# Fitting a nanobody to the helices of SpoIIID

The site on the sporulation transcriptional regulator SpoIIID posed a problem of mixed chemistry. Along its helices, glutamates, lysines and arginines lie among aromatic and aliphatic side chains. A binder covering such a surface has to bury the oily parts without stranding the polar groups that it cuts off from water.

All structures and binding outcomes described here were computed, and none came from an assay.

Target sequence: MKDYIEERVIEISNYIIETGATVRDAAKVFKVSKSTVHKDVSERLLKINPTLWKEVKKVLEQNKAERHIRGGRATRNKYKAKRQEEINRIKAE

Starting nanobody: QVQLQESGGGLVQPGGSLRLSCAASGFSISSDSMYWVRQAPEKGLEWVSTIYKRVDEPYYKDSVKGRFTVSRDNAKNTLYLQMNSLKPEDAAQYYCAKSVIILYGGRVEADSRGQGTQVTVSS

Backbone model:
């Protein structure tokens, strides 16, 4: 018999892994507090699935590293860089 | 008790379209997060898209964004995957699932899924 209270923890974890989302992003999407998300993907997830907990931790550590290098502009700059690369590719026909 | 039946696969040329269906029984698809996953020959399961029960907006693997659309028909208890602009790399056995665990790199473990439906893309 599956424990339904664990579903939210797994869904948030899947979302973070599949999208690269931050804790703030996940909190907004799942309409819960940032502290709830943090607790879900730390101590709760560790008890439910330690392998998945390690996977989510990797994503969250990558997000911190990207913030350090790119500050709060990482997403804008990433889109700008990809858009400019696409424009350059089209021009180089 | 929980059963999922995928259908709608087939052979299509690159650039073509297919609409996959996933008929569910034993639970309501509006009450659970639903996933589309796929498996190419000799590869593991790969995440394709998700519609979360707590969020109405579907989410997609980057390589299928803009080409694939997930939807639900609650009256028929059926999940759909509309696939447009199909590419050879989309060829795989497609499954709908619940209770999916997504691993780093897009690999998945799925406990509840159907038998799948084959999508073949070749010219």
């Amino acid at each position: 018999m599956k424990d339904y209270i664990e579903e939210r923890v797994i869904e948030i974890s899947n979302y973070i892994i599949e999208t690269g989302a931050t804790v703030r992003d996940a909190a907004k999407v799942f309409k819960v507090s940032k502290s709830t998300v943090h607790k879900d993907v730390s101590e709760r997830l560790l008890k439910i699935n330690p392998t998945l907990w390690k996977e989510v931790k990797k994503v969250l550590e990558q997000n911190k590293a990207e913030r350090h290098i790119r500050g709060g502009r990482a997403t804008r700059n990433k889109y700008k860089a990809k858009r400019q690369e696409e424009i350059n590719r089209i021009k180089a026909e | 008790q929980v059963q999922l039946q995928e259908s709608g696969g087939g052979l299509v040329q690159p650039g073509g379209s297919l609409r996959l269906s996933c008929a569910a029984s034993g639970f309501s698809i509006s009450s659970d997060s639903m996933y589309w996953v796929r498996q190419a020959p000799e590869k593991g399961l790969e995440w394709v898209s998700t519609i979360y029960k707590r969020v109405d907006e579907p989410y997609y693997k980057d390589s299928v964004k803009g080409r694939f659309t997930v939807s639900r028909d609650n009256a028929k208890n059926t999940l759909y995957l509309q696939m447009n602009s199909l590419k050879p790399e989309d060829a795989a056995q497609y499954y709908c699932a619940k209770s999916v665990i997504i691993l780093y790199g897009g690999r998945v473990e799925a406990d509840s899924r159907g038998q799948g439906t084959q999508v073949t893309v070749s010219s």

Residues are numbered sequentially along each chain, not by an antibody scheme. Each candidate was built on and compared with the reference, the best design up to that point, and its swaps were carried forward only if it became the new reference.

## 1. R54->K/V55->W

The starting nanobody had no reliably modelled position on the target, so R54 and V55, in its CDR2 loop, had no assignable partners. The R54->K/V55->W pair was predicted to reduce affinity. This candidate could not be placed reliably either, leaving no contacts to explain the result.

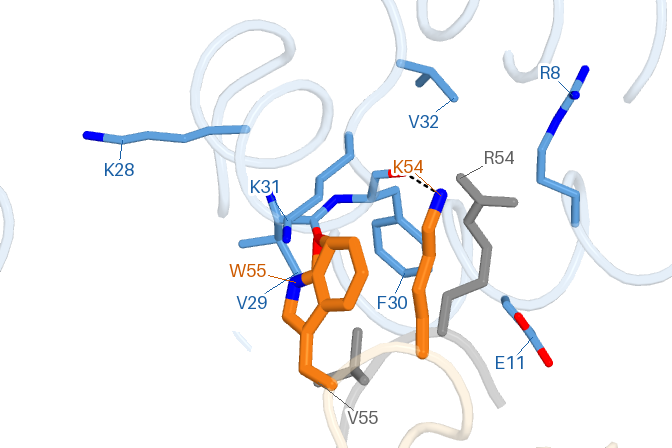
R54->K/V55->W near target R8, E11, V29 and F30, with old side chains gray, new ones orange and target residues blue. In every panel, a dashed line is a polar contact in that particular model; some don't hold up in repeat predictions, and the text doesn't count them.

## 2. K53->E

K53->E reversed the charge of a CDR2 lysine whose contacts were unknown. The modelled complex bound less tightly than the reference. Its geometry remained uncertain, so the loss could not be traced to any particular charge on the target.

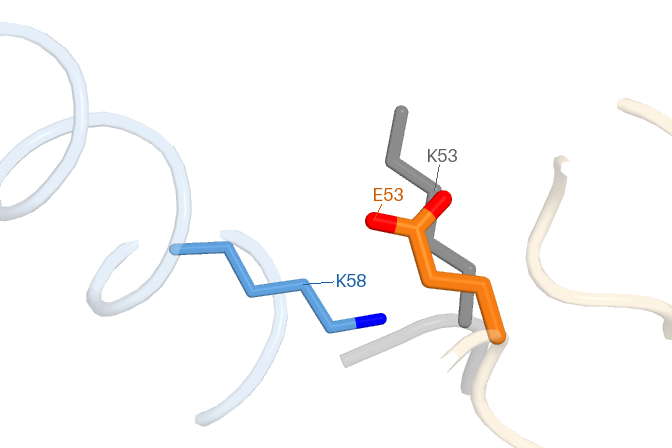
K53->E near target K58, with the old binder laid onto the new pose.

## 3. T50->H/V55->W

T50->H/V55->W put aromatic rings at two CDR2 positions with no established partners. The variant showed poorer predicted binding. No dependable arrangement emerged, and although tryptophan at 55 had now appeared in two weaker candidates, neither tested it alone.

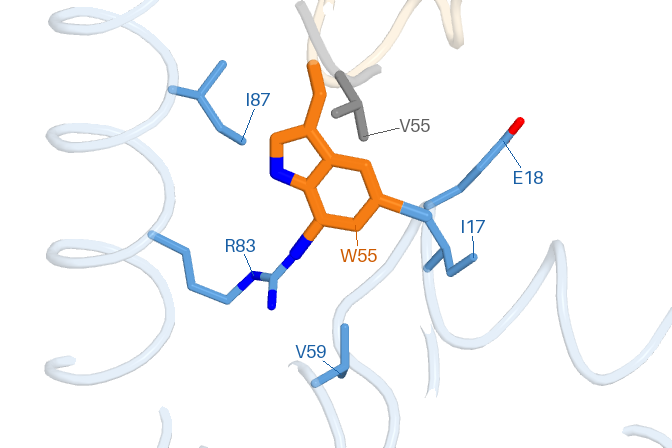
V55->W with target I17, E18, V59, R83 and I87, the old binder overlaid on the new pose.

## 4. Y59->W/Y104->N

Y59->W/Y104->N replaced one tyrosine in CDR2 and another in CDR3, neither yet located against the target. Given these swaps, the model expected roughly unaltered binding, and the starting design remained the reference.

Contacts could nevertheless be assigned. Binder W59 rested against target E18 and T19 and hydrogen-bonded to the E18 backbone, while binder N104 hydrogen-bonded to target E55 through backbone and side chain. Plausible contacts alone did not make a better design.

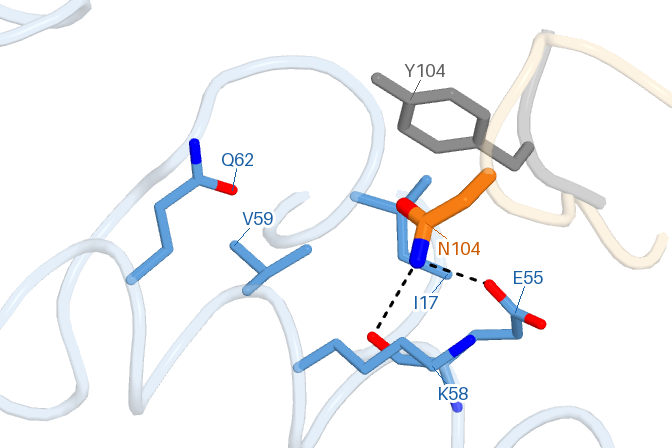
Y104->N among target I17, E55, K58, V59 and Q62.

## 5. K53->P/R54->P

K53->P/R54->P exchanged two basic CDR2 residues, their partners unresolved, for consecutive prolines. The computed verdict was reduced binding. Adjacent prolines sharply restrict a loop's shape, but without a trustworthy structure the cause stayed open.

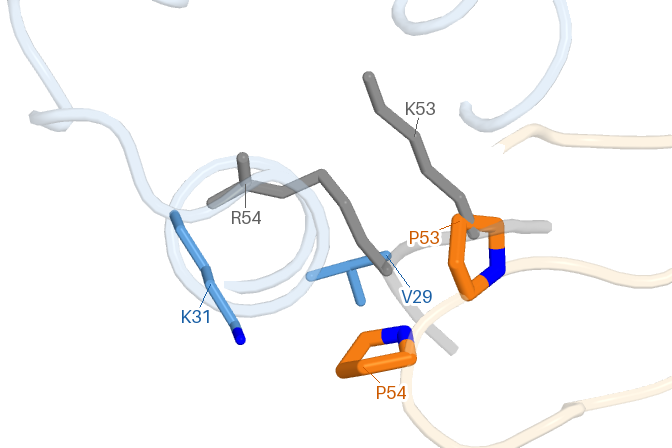
K53->P/R54->P beside target V29 and K31, with the old binder superimposed on the new pose.

## 6. I101->Y/L103->M

I101->Y/L103->M changed two aliphatic CDR3 residues that had no defined contacts. The pair was predicted to be about neutral for affinity and was not kept. Where the nanobody sat was still unclear.

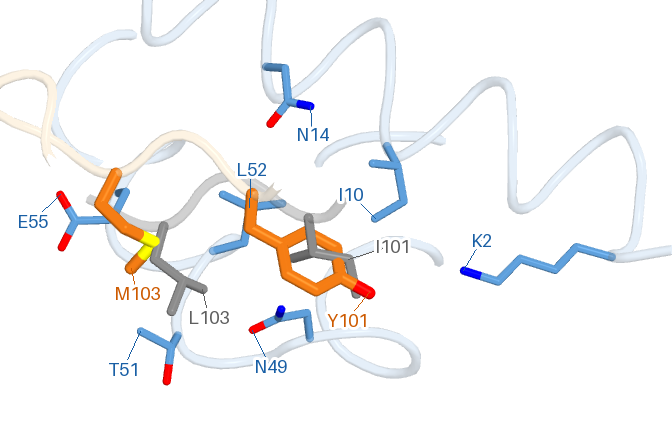
I101->Y/L103->M near target I10, N14, N49, L52 and E55.

## 7. V55->A/G105->L

V55->A/G105->L trimmed a side chain in CDR2 and added one in CDR3, again at positions without known partners. The complex was predicted to bind far more tightly than the starting design, and this candidate became the reference.

The nanobody now had a defined position, yet binder A55 only grazed target V29, and binder L105 only brushed target E86 and I87. The benefit may have been indirect: alanine needs less room, and replacing glycine limits a loop's flexibility. Neither swap could be credited alone.

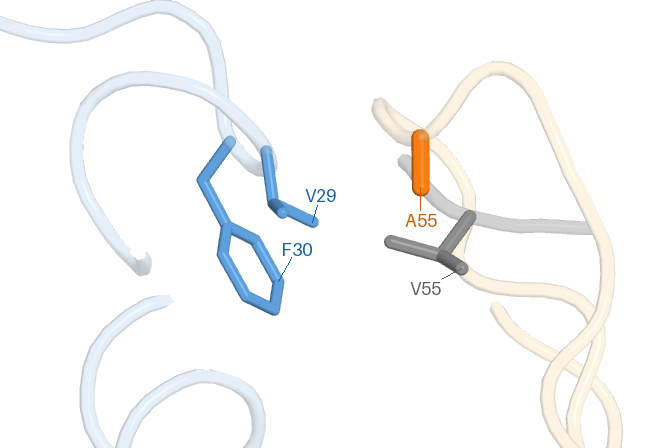
V55->A beside target V29 and F30.

## 8. I101->L/L103->I

I101->L/L103->I moved the branch points of two CDR3 side chains. Binder I101 had lightly touched target I10, N14, N49 and L52, and the backbone of binder L103 had hydrogen-bonded to target R83. The variant showed much poorer predicted binding.

The new L101 lay against target I10, while I103 scarcely reached target L52. Binder Y104 lost its backbone bonds to target E55 and R83 and its packing against Y79. The altered branching probably unsettled CDR3, outweighing new polar contacts in CDR2.

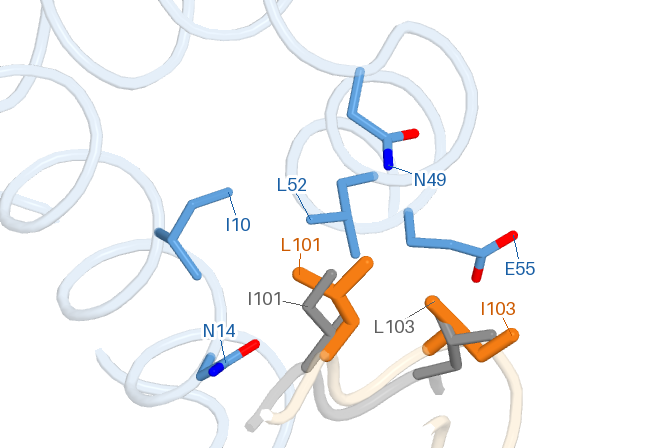
I101->L/L103->I among target I10, N14, N49, L52 and E55.

## 9. D32->H/Y104->W

D32->H/Y104->W altered CDR1 and CDR3. Binder D32 had sat near the like charge of target E7. Binder Y104 had nestled against target E55, Y79, R83 and E86, hydrogen-bonding to E86 and, through its backbone, to E55 and R83. The model expected greatly diminished binding.

H32 made only glancing contact with target E7. W104 kept much of the packing but lost the bonds to target E86 and R83, and binder L103 also let go of R83. Any relief from repulsion was apparently outweighed by a poorer CDR3 fit.

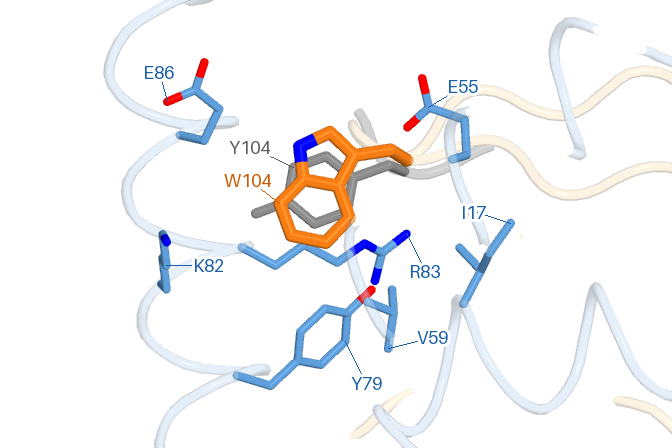
Y104->W among target E55, V59, Y79, R83 and E86.

## 10. A55->V/Y104->R

A55->V/Y104->R restored valine where alanine had skimmed target V29, and replaced the tyrosine lodged among target E55, Y79, R83 and E86. The predicted verdict was sharply reduced binding.

V55 packed against target V29, and R104 formed salt bridges with target E55 and E86. However, the arginine also approached the positive charge of target K58, and binder residues 103 and 104 lost their backbone bonds to the target. Charge pairing seemed a poor substitute for tyrosine's fit, although the valine may have contributed.

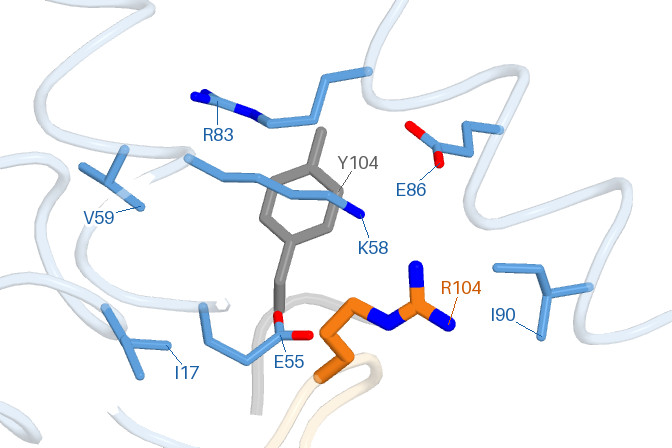
Y104->R near target E55, K58, R83 and E86.

## 11. R54->P/S99->N

R54->P/S99->N removed a CDR2 arginine that had lain against target Y4, R8 and F30 and formed a salt bridge with E11. Binder S99, in CDR3, had made no lasting contact. The pair was predicted to enhance affinity, and both swaps entered the reference.

P54 settled against target F30 and K31, and N99 just reached target E7. Binder A55 now packed against target V29 and bonded to it backbone to backbone, while binder I101 packed against target L52. This closer fit plausibly repaid the loss of salt bridges, including those from binder K53 and D56 to target E7 and K31, though neither swap was isolated. Proline at 54 had fared differently in candidate 5, but there it adjoined another proline and lacked A55 and L105.

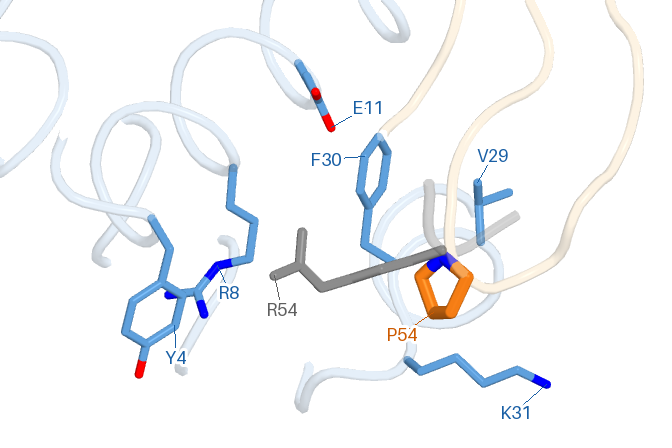
R54->P with target Y4, R8, E11, V29, F30 and K31.

## 12. Y35->Q

Y35->Q replaced a CDR1 tyrosine that had hydrogen-bonded to target N14. The modelled complex bound far less tightly than the reference.

Q35 hardly reached that asparagine. New hydrogen bonds formed to target E11 and E18, but binder P54 lost its packing against target F30 and binder A55 its hold on target V29. Tyrosine's reach and rigidity probably helped position the whole nanobody.

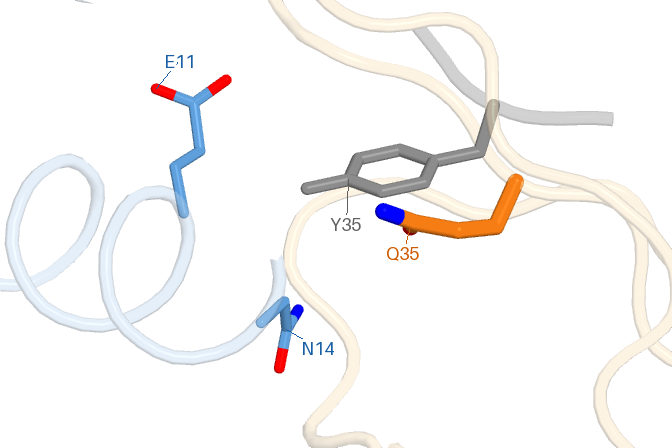
Y35->Q beside target E11 and N14.

## 13. L105->P

L105->P changed the CDR3 leucine, which in this reference rested against target I90. The variant showed far poorer computed binding.

P105 found no stable partner, and neighbouring Y104 lost its backbone bond to target E55 and its packing against E55 and Y79. New hydrogen bonds to target E18 did not compensate. Leucine likely supported a loop shape that proline could not, consistent with the earlier gain when glycine was replaced.

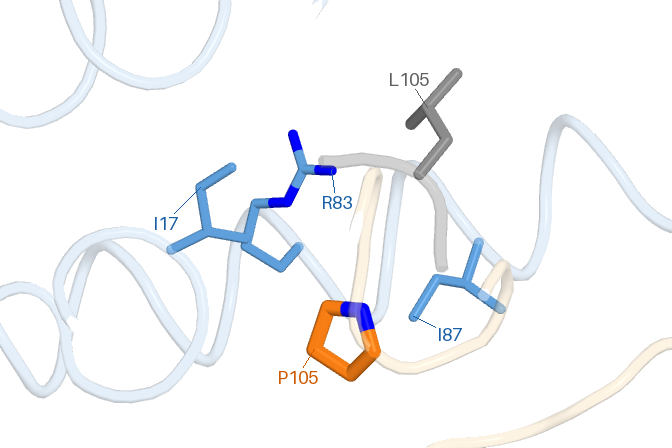
L105->P near target I17, R83 and I87, with the old binder laid onto the new pose.

## 14. Y59->A/V100->L

Y59->A/V100->L shrank a CDR2 residue and enlarged one in CDR3. Binder Y59 had hydrogen-bonded to target Y15 and leaned on Y15 and T19, while binder V100 had bonded through its backbone to target N14. The model expected strongly diminished binding.

A59 merely brushed target E18. L100 kept its backbone bond, but those from binder L103 to target R83 and from binder Y104 to target E55 disappeared. Lost packing at 59, a displaced CDR3, or both could have been responsible.

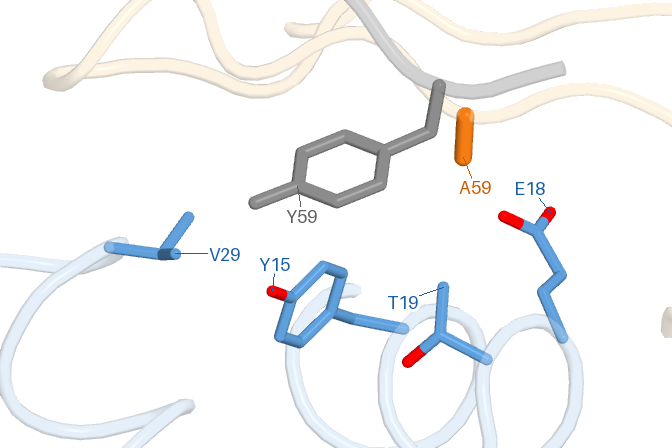
Y59->A near target Y15, E18, T19 and V29.

## 15. V100->S

V100->S put a small polar residue in place of the valine whose backbone bonded to target N14. The computed verdict was greatly reduced binding.

S100 had no persistent contact. Binder I101 took up a backbone bond to target N14, while binder I102 left N14 and replaced I101 against target L52. This suggested that the loop had slipped, and that valine's side chain had helped keep it aligned.

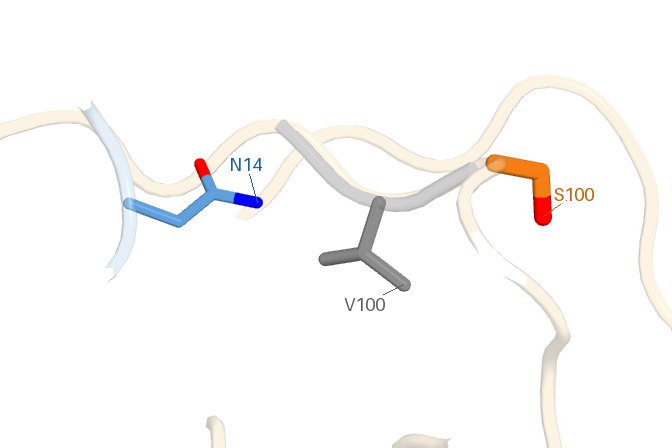
V100->S beside target N14.

## 16. N99->P/L103->I

N99->P/L103->I changed two CDR3 residues. Binder N99 had grazed target E7, and binder L103 had packed against target L52 with its backbone bonded to target R83. The pair was predicted to reduce affinity severely.

P99 lay against target E7 and E11, and I103 moved to target N14 and E18. Its backbone now bonded to N14, while those of binder V100 and I102 no longer did. CDR3 again appeared to have shifted, though either swap could have caused it.

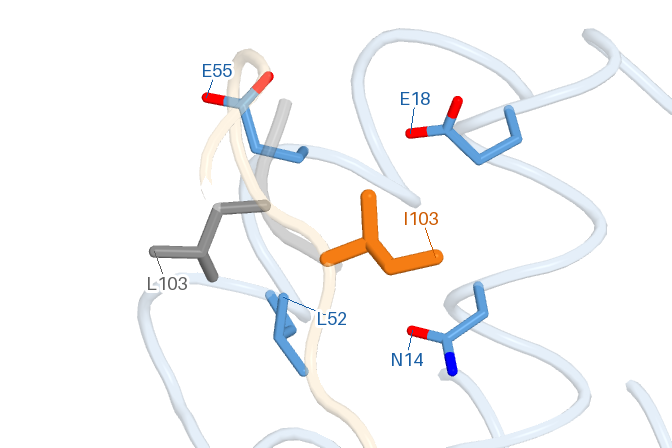
L103->I among target N14, E18, L52 and E55.

## 17. Y59->I/L103->D

Y59->I/L103->D replaced the tyrosine on target Y15 and T19 and the leucine on target L52. The complex was predicted to bind about as tightly as the reference, which stayed in place.

I59 retained packing against target Y15, suggesting that tyrosine's hydrogen bond there was dispensable. D103 sat near the like charge of target E55 but preserved the backbone bond to target R83. At 103, backbone placement seemed to matter more than an oily side chain.

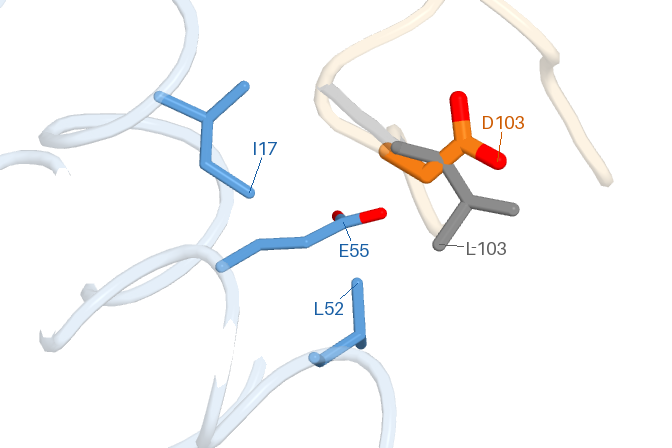
L103->D near target I17, L52 and E55.

## 18. P54->H

P54->H replaced the CDR2 proline resting against target F30 and K31. The variant showed poorer predicted binding.

H54 packed against target E11 and hydrogen-bonded to it, but binder A55 lost its backbone bond to target V29, and binder I101 its packing against target L52. Like arginine before it, histidine engaged E11, which seemed worth less than the loop shape that proline supported.

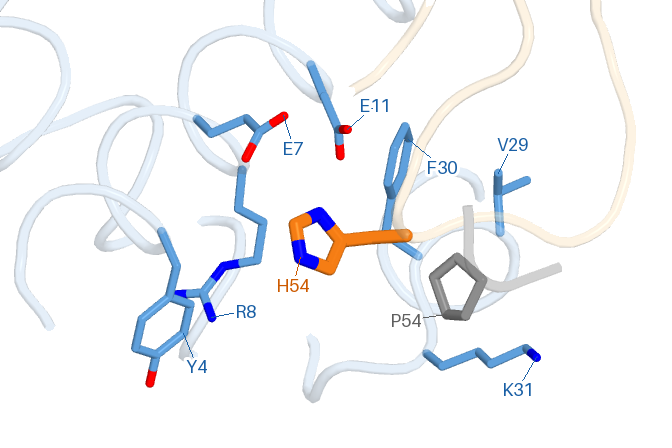
P54->H with target E11, V29, F30 and K31.

## 19. L103->Y

L103->Y introduced an aromatic ring where leucine had touched target L52 and bonded through its backbone to target R83. Given this swap, the model expected improved binding, and the candidate became the reference.

Y103 preserved those interactions, extended the packing to target T51 and E55, and hydrogen-bonded to target N49. A ring tipped with a hydroxyl probably suited this partly oily, partly polar patch, adding contact without dislodging the backbone.

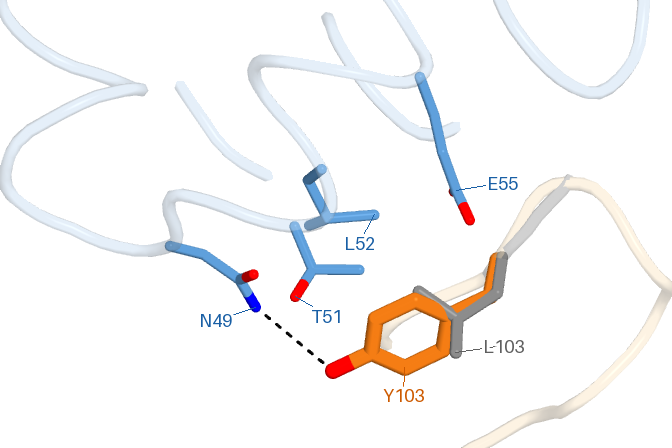
L103->Y among target N49, T51, L52 and E55.

## What SpoIIID wants from a binder

The best design was candidate 19, carrying R54->P/V55->A/S99->N/L103->Y/G105->L. It had a confidently modelled interface and was predicted to bind far better than the start.

Final sequence: QVQLQESGGGLVQPGGSLRLSCAASGFSISSDSMYWVRQAPEKGLEWVSTIYKPADEPYYKDSVKGRFTVSRDNAKNTLYLQMNSLKPEDAAQYYCAKNVIIYYLGRVEADSRGQGTQVTVSS

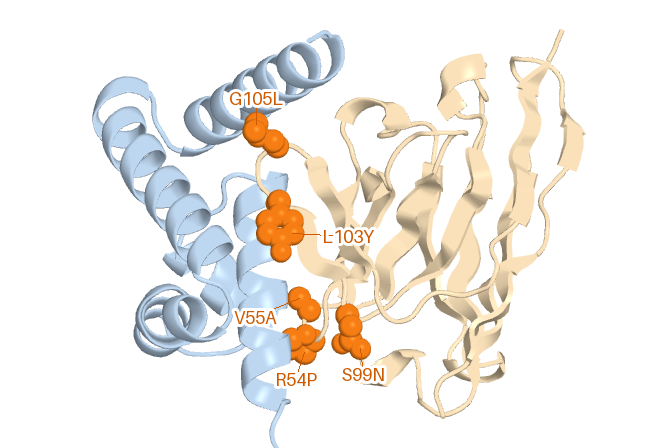
The final complex, with the target pale blue, the binder pale orange and side chains that differ from the start as orange spheres.

The predictions favored a CDR3 whose backbone could hydrogen-bond to the target: binder V100 and I102 to target N14, binder Y103 to target R83, and binder Y104 to target E55 and R83. The preferred side chains were valine at 100, tyrosine at 103 and 104, and leucine at 105, with isoleucines at 101 and 102 supplying further packing.

Elsewhere on the binder, they favored tyrosine at 35 to reach target N14, and compact proline and alanine at 54 and 55 against the target's V29 to K31 stretch. Binder position 59 appeared to need enough hydrophobic bulk to meet target Y15, which tyrosine or isoleucine could provide.

The predictions argued against glutamine at 35, histidine at 54, serine at 100 and proline at 105. Isoleucine at 103, tryptophan or arginine at 104, and alanine at 59 also looked unfavorable, though they were tested only in pairs. Despite the target's many charges, new salt bridges and hydrogen bonds generally failed to improve predicted binding when the loops lost their existing backbone contacts.